Engineer: The target is large ribosomal subunit protein uL11: MAKKIQAYIKLQVPAQSANPSPPVGPALGQHGVNIMEFCKAFNAQTQNIEKDLPIPVVITVYNDKSFTFIMKTPPAAVLLKKAAGIAKGSGRPNTEKVGTVTREQLEEIAKTKAPDLTAADMDAAVRTIAGSARSMGLNVEGVE

The starting minibinder is: GIKKAVKDFKRAFEKVKNLSPEEKEKFEKMLKNAKNQEDLYYIGNMLIAYFYEYVKETGEPEEVYEEMIEMLKEYKLDRGVEEAKEYKEYLKSR

Predicted complex (target, then binder):
């Protein structure tokens, strides 16, 4: 690669729904990236992903203002909300539980984030994700 | 000059309502630190993005971006002019 890296831009971008609105557009514009070009490319590459799912993206900006980007897996909290069937988090956390997730669902989330887990690594990953679920007010079944 | 461009960009930015304090502070810091044509290019690109929000508020993409394009032309920000025209045509064709 002959081009020199000028910057890295880290954003969460909604699948199929990238547009120049803040915070995405101004962050890209600040570094001289063609905002519409990014939005078109990202939306095309996320056609198979659930619309509006927040996708972590790392954009590499080169000194000639060209760019590349990679997409990472969604945050665990986003995947947990989807698994529990809650569309929005409760604005009233006074109630103890807002939904339930099972070990099977947590295993599916763990595989999404790291597809090559061993059985021991799976147990550790599930326990970590279960902790996150409990912190969100979800009941966790099948995990101690 | 740079001072005139900064003043014009600030006036244009003030038309964009409903931005968080963080976005306002970020743009105003860029304006305060502008020193050369390259800085104006970056600030102009940010402003183009903020005007996307302004179009959503007003529903008038042609008028909003025509004003932006004329300002960018005055300061010879040719890449910004091309991008603003792309936004105008995209929004107009919807």
């Amino acid at each position: 690669m002959a081009k020199k890296i000028q910057a890295y831009i880290k954003l969460q971008v909604p699948a199929q729904s990238a547009n120049p609105s803040p915070p995405v557009g101004p962050a890209l514009g600040q570094h001289g990236v063609n905002i519409m070009e990014f939005c078109k490319a990202f939306n095309a590459q996320t056609q198979n992903i659930e619309k509006d799912l927040p996708i972590p993206v790392v954009i590499t900006v080169y000194n000639d203002k060209s760019f590349t980007f990679i997409m990472k897996t969604p945050p665990a909290a986003v995947l947990l909300k989807k698994a529990a069937g809650i569309a929005k988090g409760s604005g009233r956390p006074n109630t103890e539980k807002v939904g339930t997730v099972t070990r099977e669902q947590l295993e599916e989330i763990a595989k999404t984030k790291a597809p090559d887990l061993t059985a021991a690594d799976m147990d550790a990953a599930v326990r970590t994700i279960a902790g996150s679920a409990r912190s969100m007010g979800l009941n966790v079944e099948g995990v101690e | 000059g740079i001072k005139k461009a900064v003043k014009d960009f600030k006036r244009a930015f003030e038309k964009v309502k409903n931005l968080s304090p963080e976005e306002k502070e970020k743009f105003e810091k860029m304006l305060k630190n502008a020193k050369n044509q390259e800085d104006l290019y970056y600030i102009g690109n940010m402003l183009i993005a903020y005007f996307y929000e302004y179009v959503k508020e007003t529903g008038e993409p042609e008028e909003v971006y025509e004003e932006m394009i004329e300002m960018l032309k005055e300061y010879k920000l040719d890449r910004g002019v091309e991008e603003a025209k792309e936004y105008k045509e995209y929004l107009k064709s919807r």

Where do they meet?

Analyst: The target offers a proline-rich stretch from Asn19 to Pro26, exposed backbone around Gly29 and Gly32, and hydrophobic Ile35 and Met36, with Lys65 nearby. Binder helix 3 covers most of this site, assisted by helices 2 and 5. All structures and outcomes here are computed, with no experiment behind them.

Engineer: In the binder, Met46 lies against target Pro26, Gly29 and Gln30, Glu83 grazes target Asn34, and Gly44 has no stable contact. Would G44A+M46K+E83Y be preferred over the start?

Analyst: No, the start is predicted to bind better and remains the incumbent. The candidate has no reliable placement, though burying a charge at 46 may be costly.

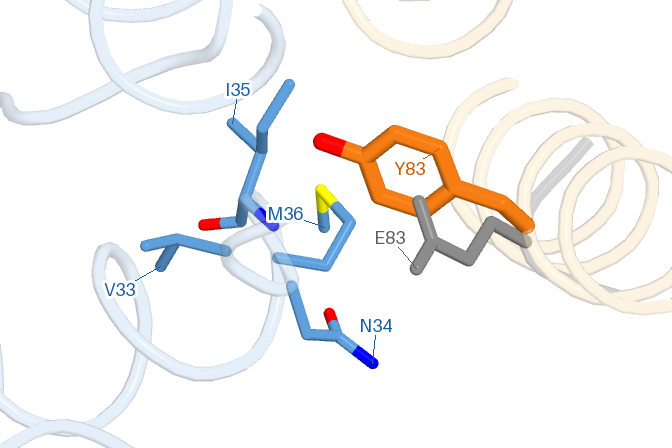
E83Y overlaid on the earlier pose, with the old side chain gray, the new orange, and target Val33 to Met36 blue. Dashes in these pictures mark polar contacts in a single prediction; only those that persist from model to model count as bonds in the text.

Engineer: Helix 3's Glu53 hydrogen-bonds to target Ser21 and touches Pro22, while binder Gly80 lacks a partner. Does E53H+G80A gain affinity?

Analyst: Yes, predicted affinity improves, making this the incumbent. His53 keeps the same contacts and Ala80 adds none, so contacts don't explain it. Alanine may steady helix 5.

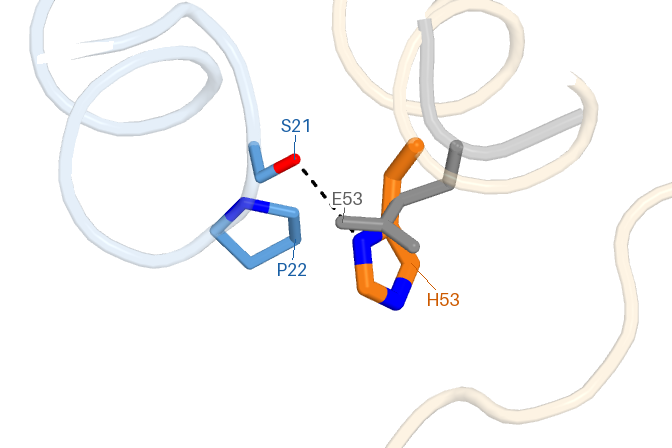
E53H beside target Ser21 and Pro22.

Engineer: Binder Tyr42 meets target Gln30 to Gly32 and hydrogen-bonds to Lys65. In helix 5, Glu86 skims target Met36 and Lys40, and Tyr87 covers target Pro20, Ile35 and Met36. Is Y42K+E86M+Y87I less sticky?

Analyst: No, it is modelled as stickier, and all three carry forward. Met86 and Ile87 both contact target Met36, and binder Tyr41 regains its bond to target Gly32. Better hydrophobic packing may outweigh placing Lys42 near the target's like-charged Lys65.

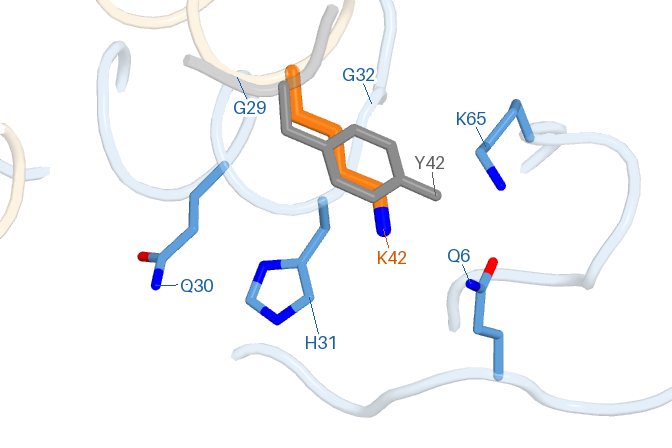
Y42K among target Gln30, His31, Gly32 and Lys65.

Engineer: Would Y41S+M46Y lose grip? It replaces that tyrosine and the methionine over target Pro26, Gly29 and Gln30.

Analyst: Yes, its predicted grip loosens greatly. Ser41 loses contact, and Tyr46 reaches only target Pro26. Serine is probably too short, and tyrosine too bulky to follow the surface as methionine does.

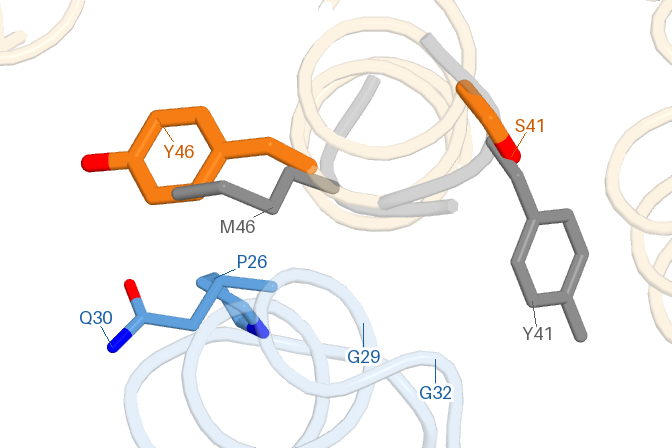
Y41S+M46Y near target Pro26, Gly29, Gln30 and Gly32.

Engineer: What does M46W+I87W do to the complex, changing the same methionine and the isoleucine on target Pro20 and Met36?

Analyst: It weakens the modelled complex severely, leaving no trustworthy pose. Either large ring could crowd the interface.

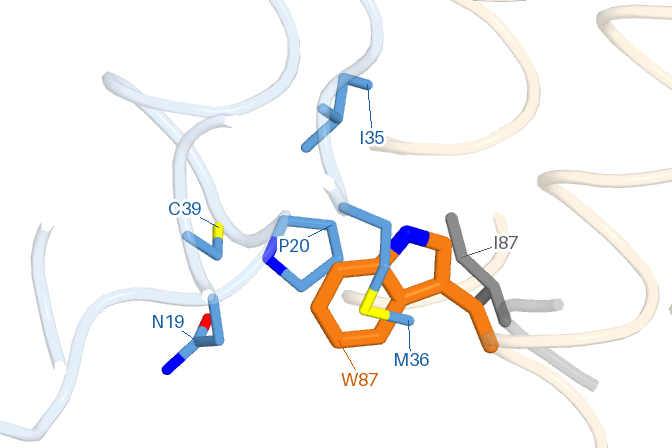
I87W with target Asn19, Pro20, Ile35 and Met36.

Engineer: On helix 3, Tyr50 rests on target Pro22 and Pro26, and His53 shares Pro22. Is Y50I+H53F an upgrade or a downgrade?

Analyst: A large predicted downgrade. Phe53 touches target Ser21 and Pro22, but Ile50 loses both prolines. Aromatic faces stack well against proline, so losing the ring at 50 plausibly hurts.

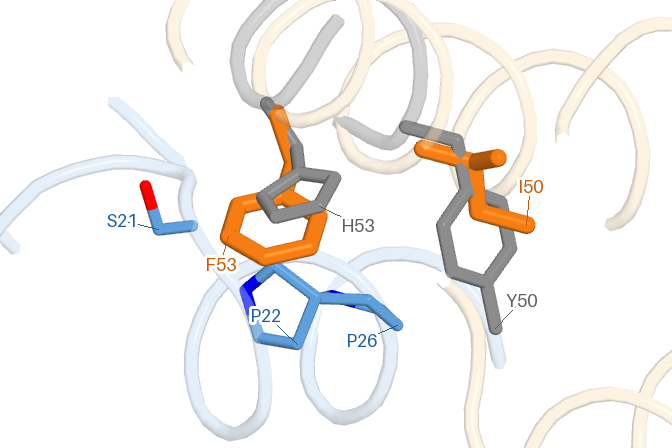
Y50I+H53F beside target Ser21, Pro22 and Pro26.

Engineer: Binder Lys42 touches target Gln30 and His31, and Tyr52 lines target Asn19 to Ser21. Would K42V+Y52I be preferred?

Analyst: No, the incumbent is expected to bind far better. With no dependable pose, the cause is uncertain, but two beta-branched residues could destabilize helix 3 while shortening its reach.

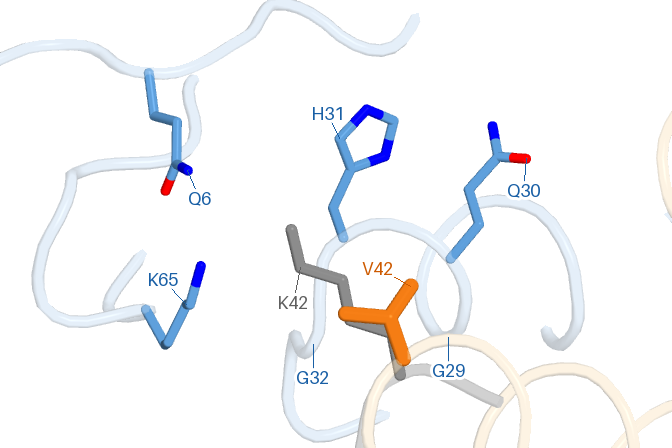
K42V near target Gln30, His31 and Lys65.

Engineer: Binder Ala49 sits against target Gly25 and Pro26, and Met86 against target Met36. Does A49V+M86F raise affinity?

Analyst: No, computed affinity drops sharply, and the binding geometry is unresolved. Position 49 may have room only for something small, although Phe86 could also be responsible.

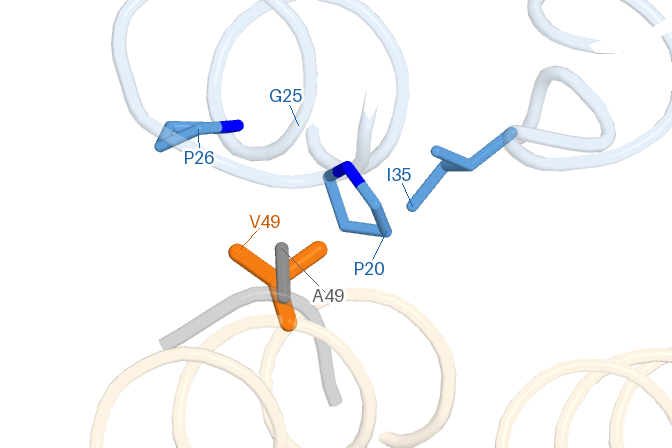
A49V amid target Pro20, Gly25, Pro26 and Ile35.

Engineer: Binder Glu83 now hydrogen-bonds to target Asn34, while Lys3 in helix 1 has no lasting contact. Does K3E+E83H make the binder less sticky?

Analyst: No, it is predicted to be stickier and becomes the incumbent. His83 rests against target Asn34 without the hydrogen bond, Glu3 makes no contact, and binder Tyr41 picks up target Lys65. A ring may suit 83 better than an acid.

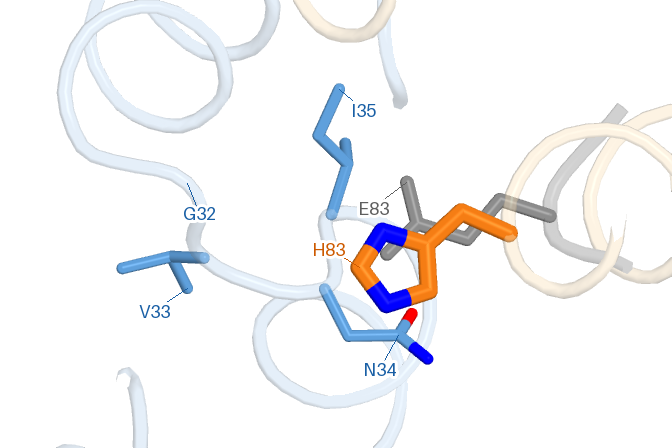
E83H alongside target Gly32 to Ile35.

Engineer: Helix 2's Met30 touches target Gln30, and helix 5's Tyr90 touches target Pro20 and Met36. Would M30A+Y90F lose grip?

Analyst: Yes, its modelled grip loosens. Phe90 adds target Asn19, but Ala30 loses contact, and binder Tyr41 loses its backbone bond. Methionine's reach may help support this edge.

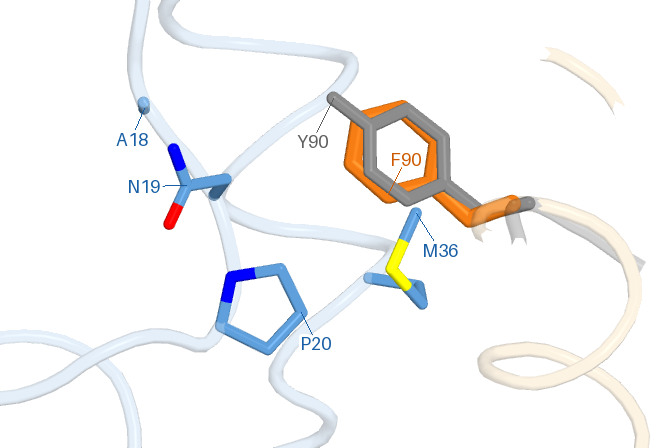
Y90F with target Ala18, Asn19, Pro20 and Met36.

Engineer: Binder Glu62 in helix 4 and Lys76 in a loop lack target partners, while His83 meets target Asn34. How does E62D+K76G+H83D affect the complex?

Analyst: It weakens it in the prediction, even though Asp83 hydrogen-bonds to target Asn34. That fits an acid being less suitable there, but glycine could also loosen the loop.

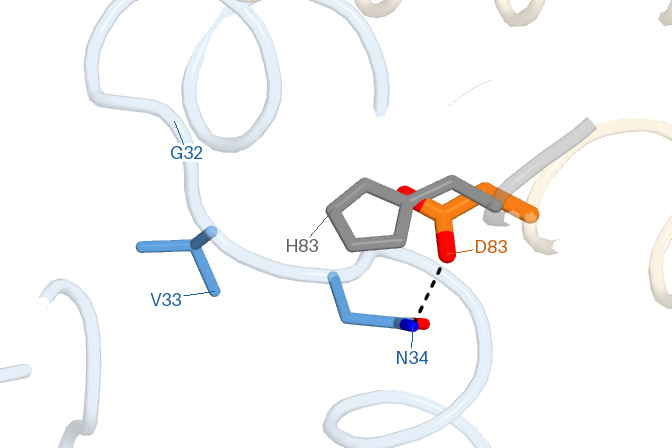
H83D beside target Gly32, Val33 and Asn34.

Engineer: Helix 2's Lys26 brushes target Gln30, binder Tyr41 engages target Gly32 and Lys65, and Tyr52 follows target Asn19 to Ser21. Is K26F+Y41W+Y52W an upgrade or a downgrade?

Analyst: A steep computed downgrade, with no credible binding arrangement. The larger rings may not fit, but no single substitution can be blamed.

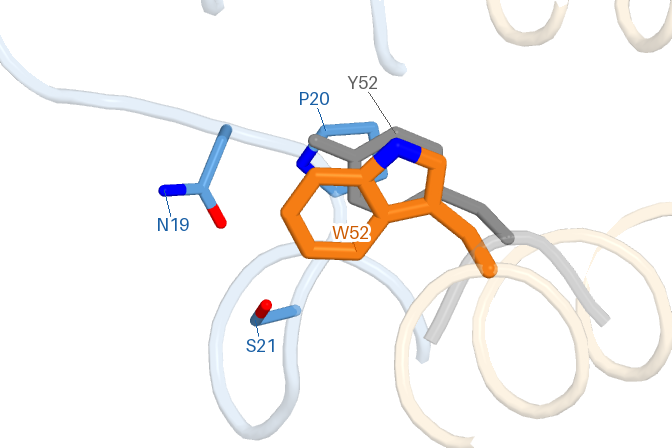
Y52W near target Asn19, Pro20 and Ser21.

Engineer: Binder loop residue Leu19 just reaches target Pro22, and Tyr90 still meets target Pro20 and Met36. Would L19V+Y90F be preferred over the incumbent?

Analyst: No, neither is predicted to bind better, so the incumbent stays. Val19 has no contact, and Phe90 keeps target Met36. The hydroxyl at 90 looks dispensable, pointing toward M30A in the earlier loss.

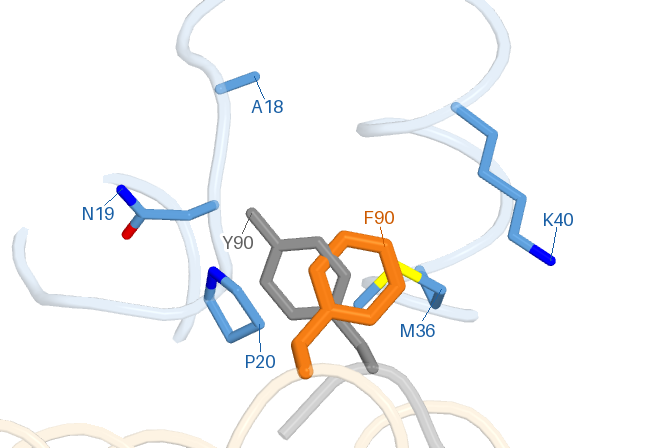
Y90F among target Asn19, Pro20, Met36 and Lys40.

Engineer: Helix 3's Asn45 lies on target Gly29. With the same change at 90, does N45T+Y90F gain affinity?

Analyst: No, expected affinity falls, although Thr45 adds target Ile35 and Phe90 adds target Asn19. Branched threonine may suit this helix less well than asparagine.

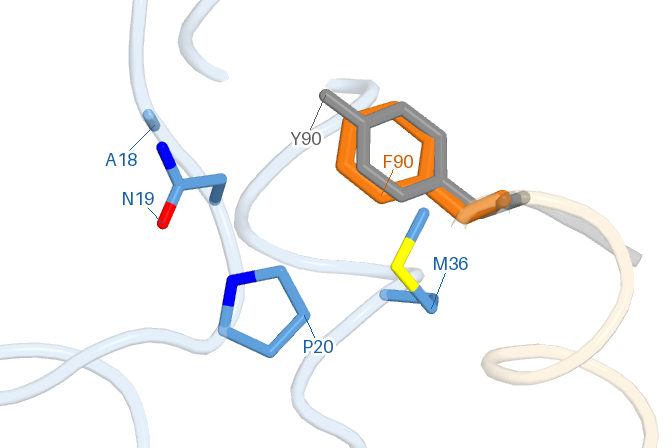
Y90F beside target Ala18 to Pro20 and Met36.

Engineer: Binder Tyr41 hydrogen-bonds to the target's Gly32 backbone and touches Lys65. Is Y41F+Y90F, which removes both hydroxyls, less sticky?

Analyst: No, it is stickier in the prediction, and both are kept. Phe41 retains target Gly32 and Lys65, and Phe90 covers target Asn19, Pro20 and Met36. Binder Asn45 gains a bond to the target's Gly29 backbone, suggesting that helix 3 seats more snugly.

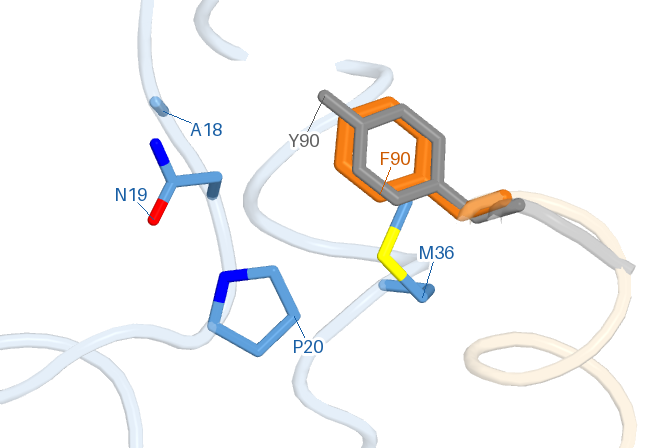
Y90F near target Ala18, Asn19, Pro20 and Met36.

Engineer: Binder Asn45 now bonds to the target backbone at Gly29 and Val33, and His83 still touches target Asn34. Would N45R+H83N lose grip?

Analyst: Yes, its computed grip loosens greatly. Arg45 bonds to the target backbone at Gly32 and Val33, and Asn83 to target Asn34, but binder Ile48 leaves target Ile35. Arginine's length may disturb nearby packing.

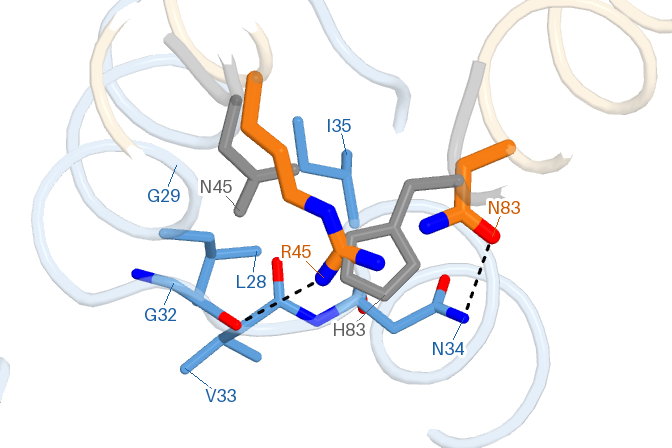
N45R+H83N with target Gly29 and Gly32 to Ile35.

Engineer: Helix 2's Glu23 touches target Pro22, helix 3's Glu38 forms a salt bridge with target Lys65, and helix 5's Arg79 skims target Asp64 and Lys65. What does E23Q+E38D+R79K do to the complex?

Analyst: It is predicted to weaken it. Asp38 keeps the bridge and Lys79 stays marginal, while Gln23 only grazes target Pro22 and binder Ile48 loses target Ile35. Reduced packing is a possible cause.

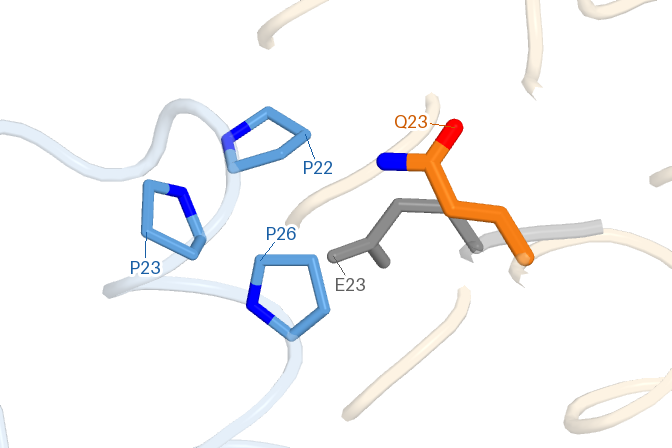
E23Q beside target Pro22, Pro23 and Pro26.

Engineer: Which design is best overall?

Analyst: The one carrying K3E+Y41F+Y42K+E53H+G80A+E83H+E86M+Y87I+Y90F. It has a confidently modelled interface and is predicted to bind far better than the start: GIEKAVKDFKRAFEKVKNLSPEEKEKFEKMLKNAKNQEDLFKIGNMLIAYFYHYVKETGEPEEVYEEMIEMLKEYKLDRAVEHAKMIKEFLKSR

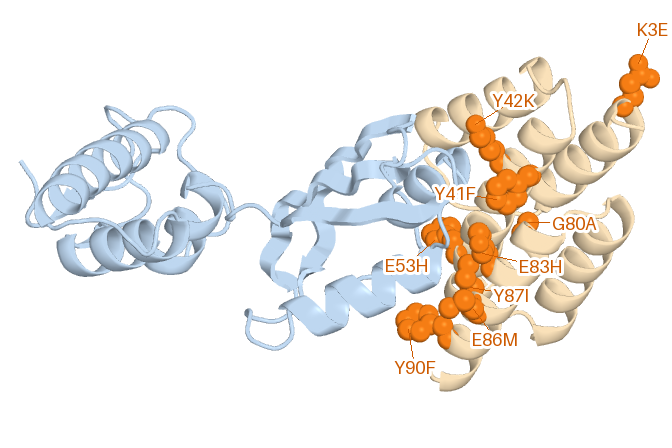
The final complex, with the target pale blue, the binder pale orange, and side chains that differ from the start as orange spheres.

Engineer: What does this target want from a binder?

Analyst: The predictions favor a close, largely nonpolar fit. On helix 3, that means aromatic Tyr50 and Tyr52 against the target's prolines, small Ala49 and flexible Met46 by its glycines, Phe41 over its Gly32, and compact Asn45 bonding to its backbone. Binder Ile48 meets target Ile35, and Glu38 pairs with target Lys65. On helix 5, they favor hydrophobic Met86, Ile87 and Phe90 around target Met36, with His83 against target Asn34.

They disfavor candidates with tryptophans in this interface, charge or rings at 46, threonine or arginine at 45, beta-branching at 49, 50 or 52, or short side chains at 30 or 41. Extra hydrogen bonds alone do not ensure a predicted gain. Because the substitutions come in groups, each preference at a single position remains an inference.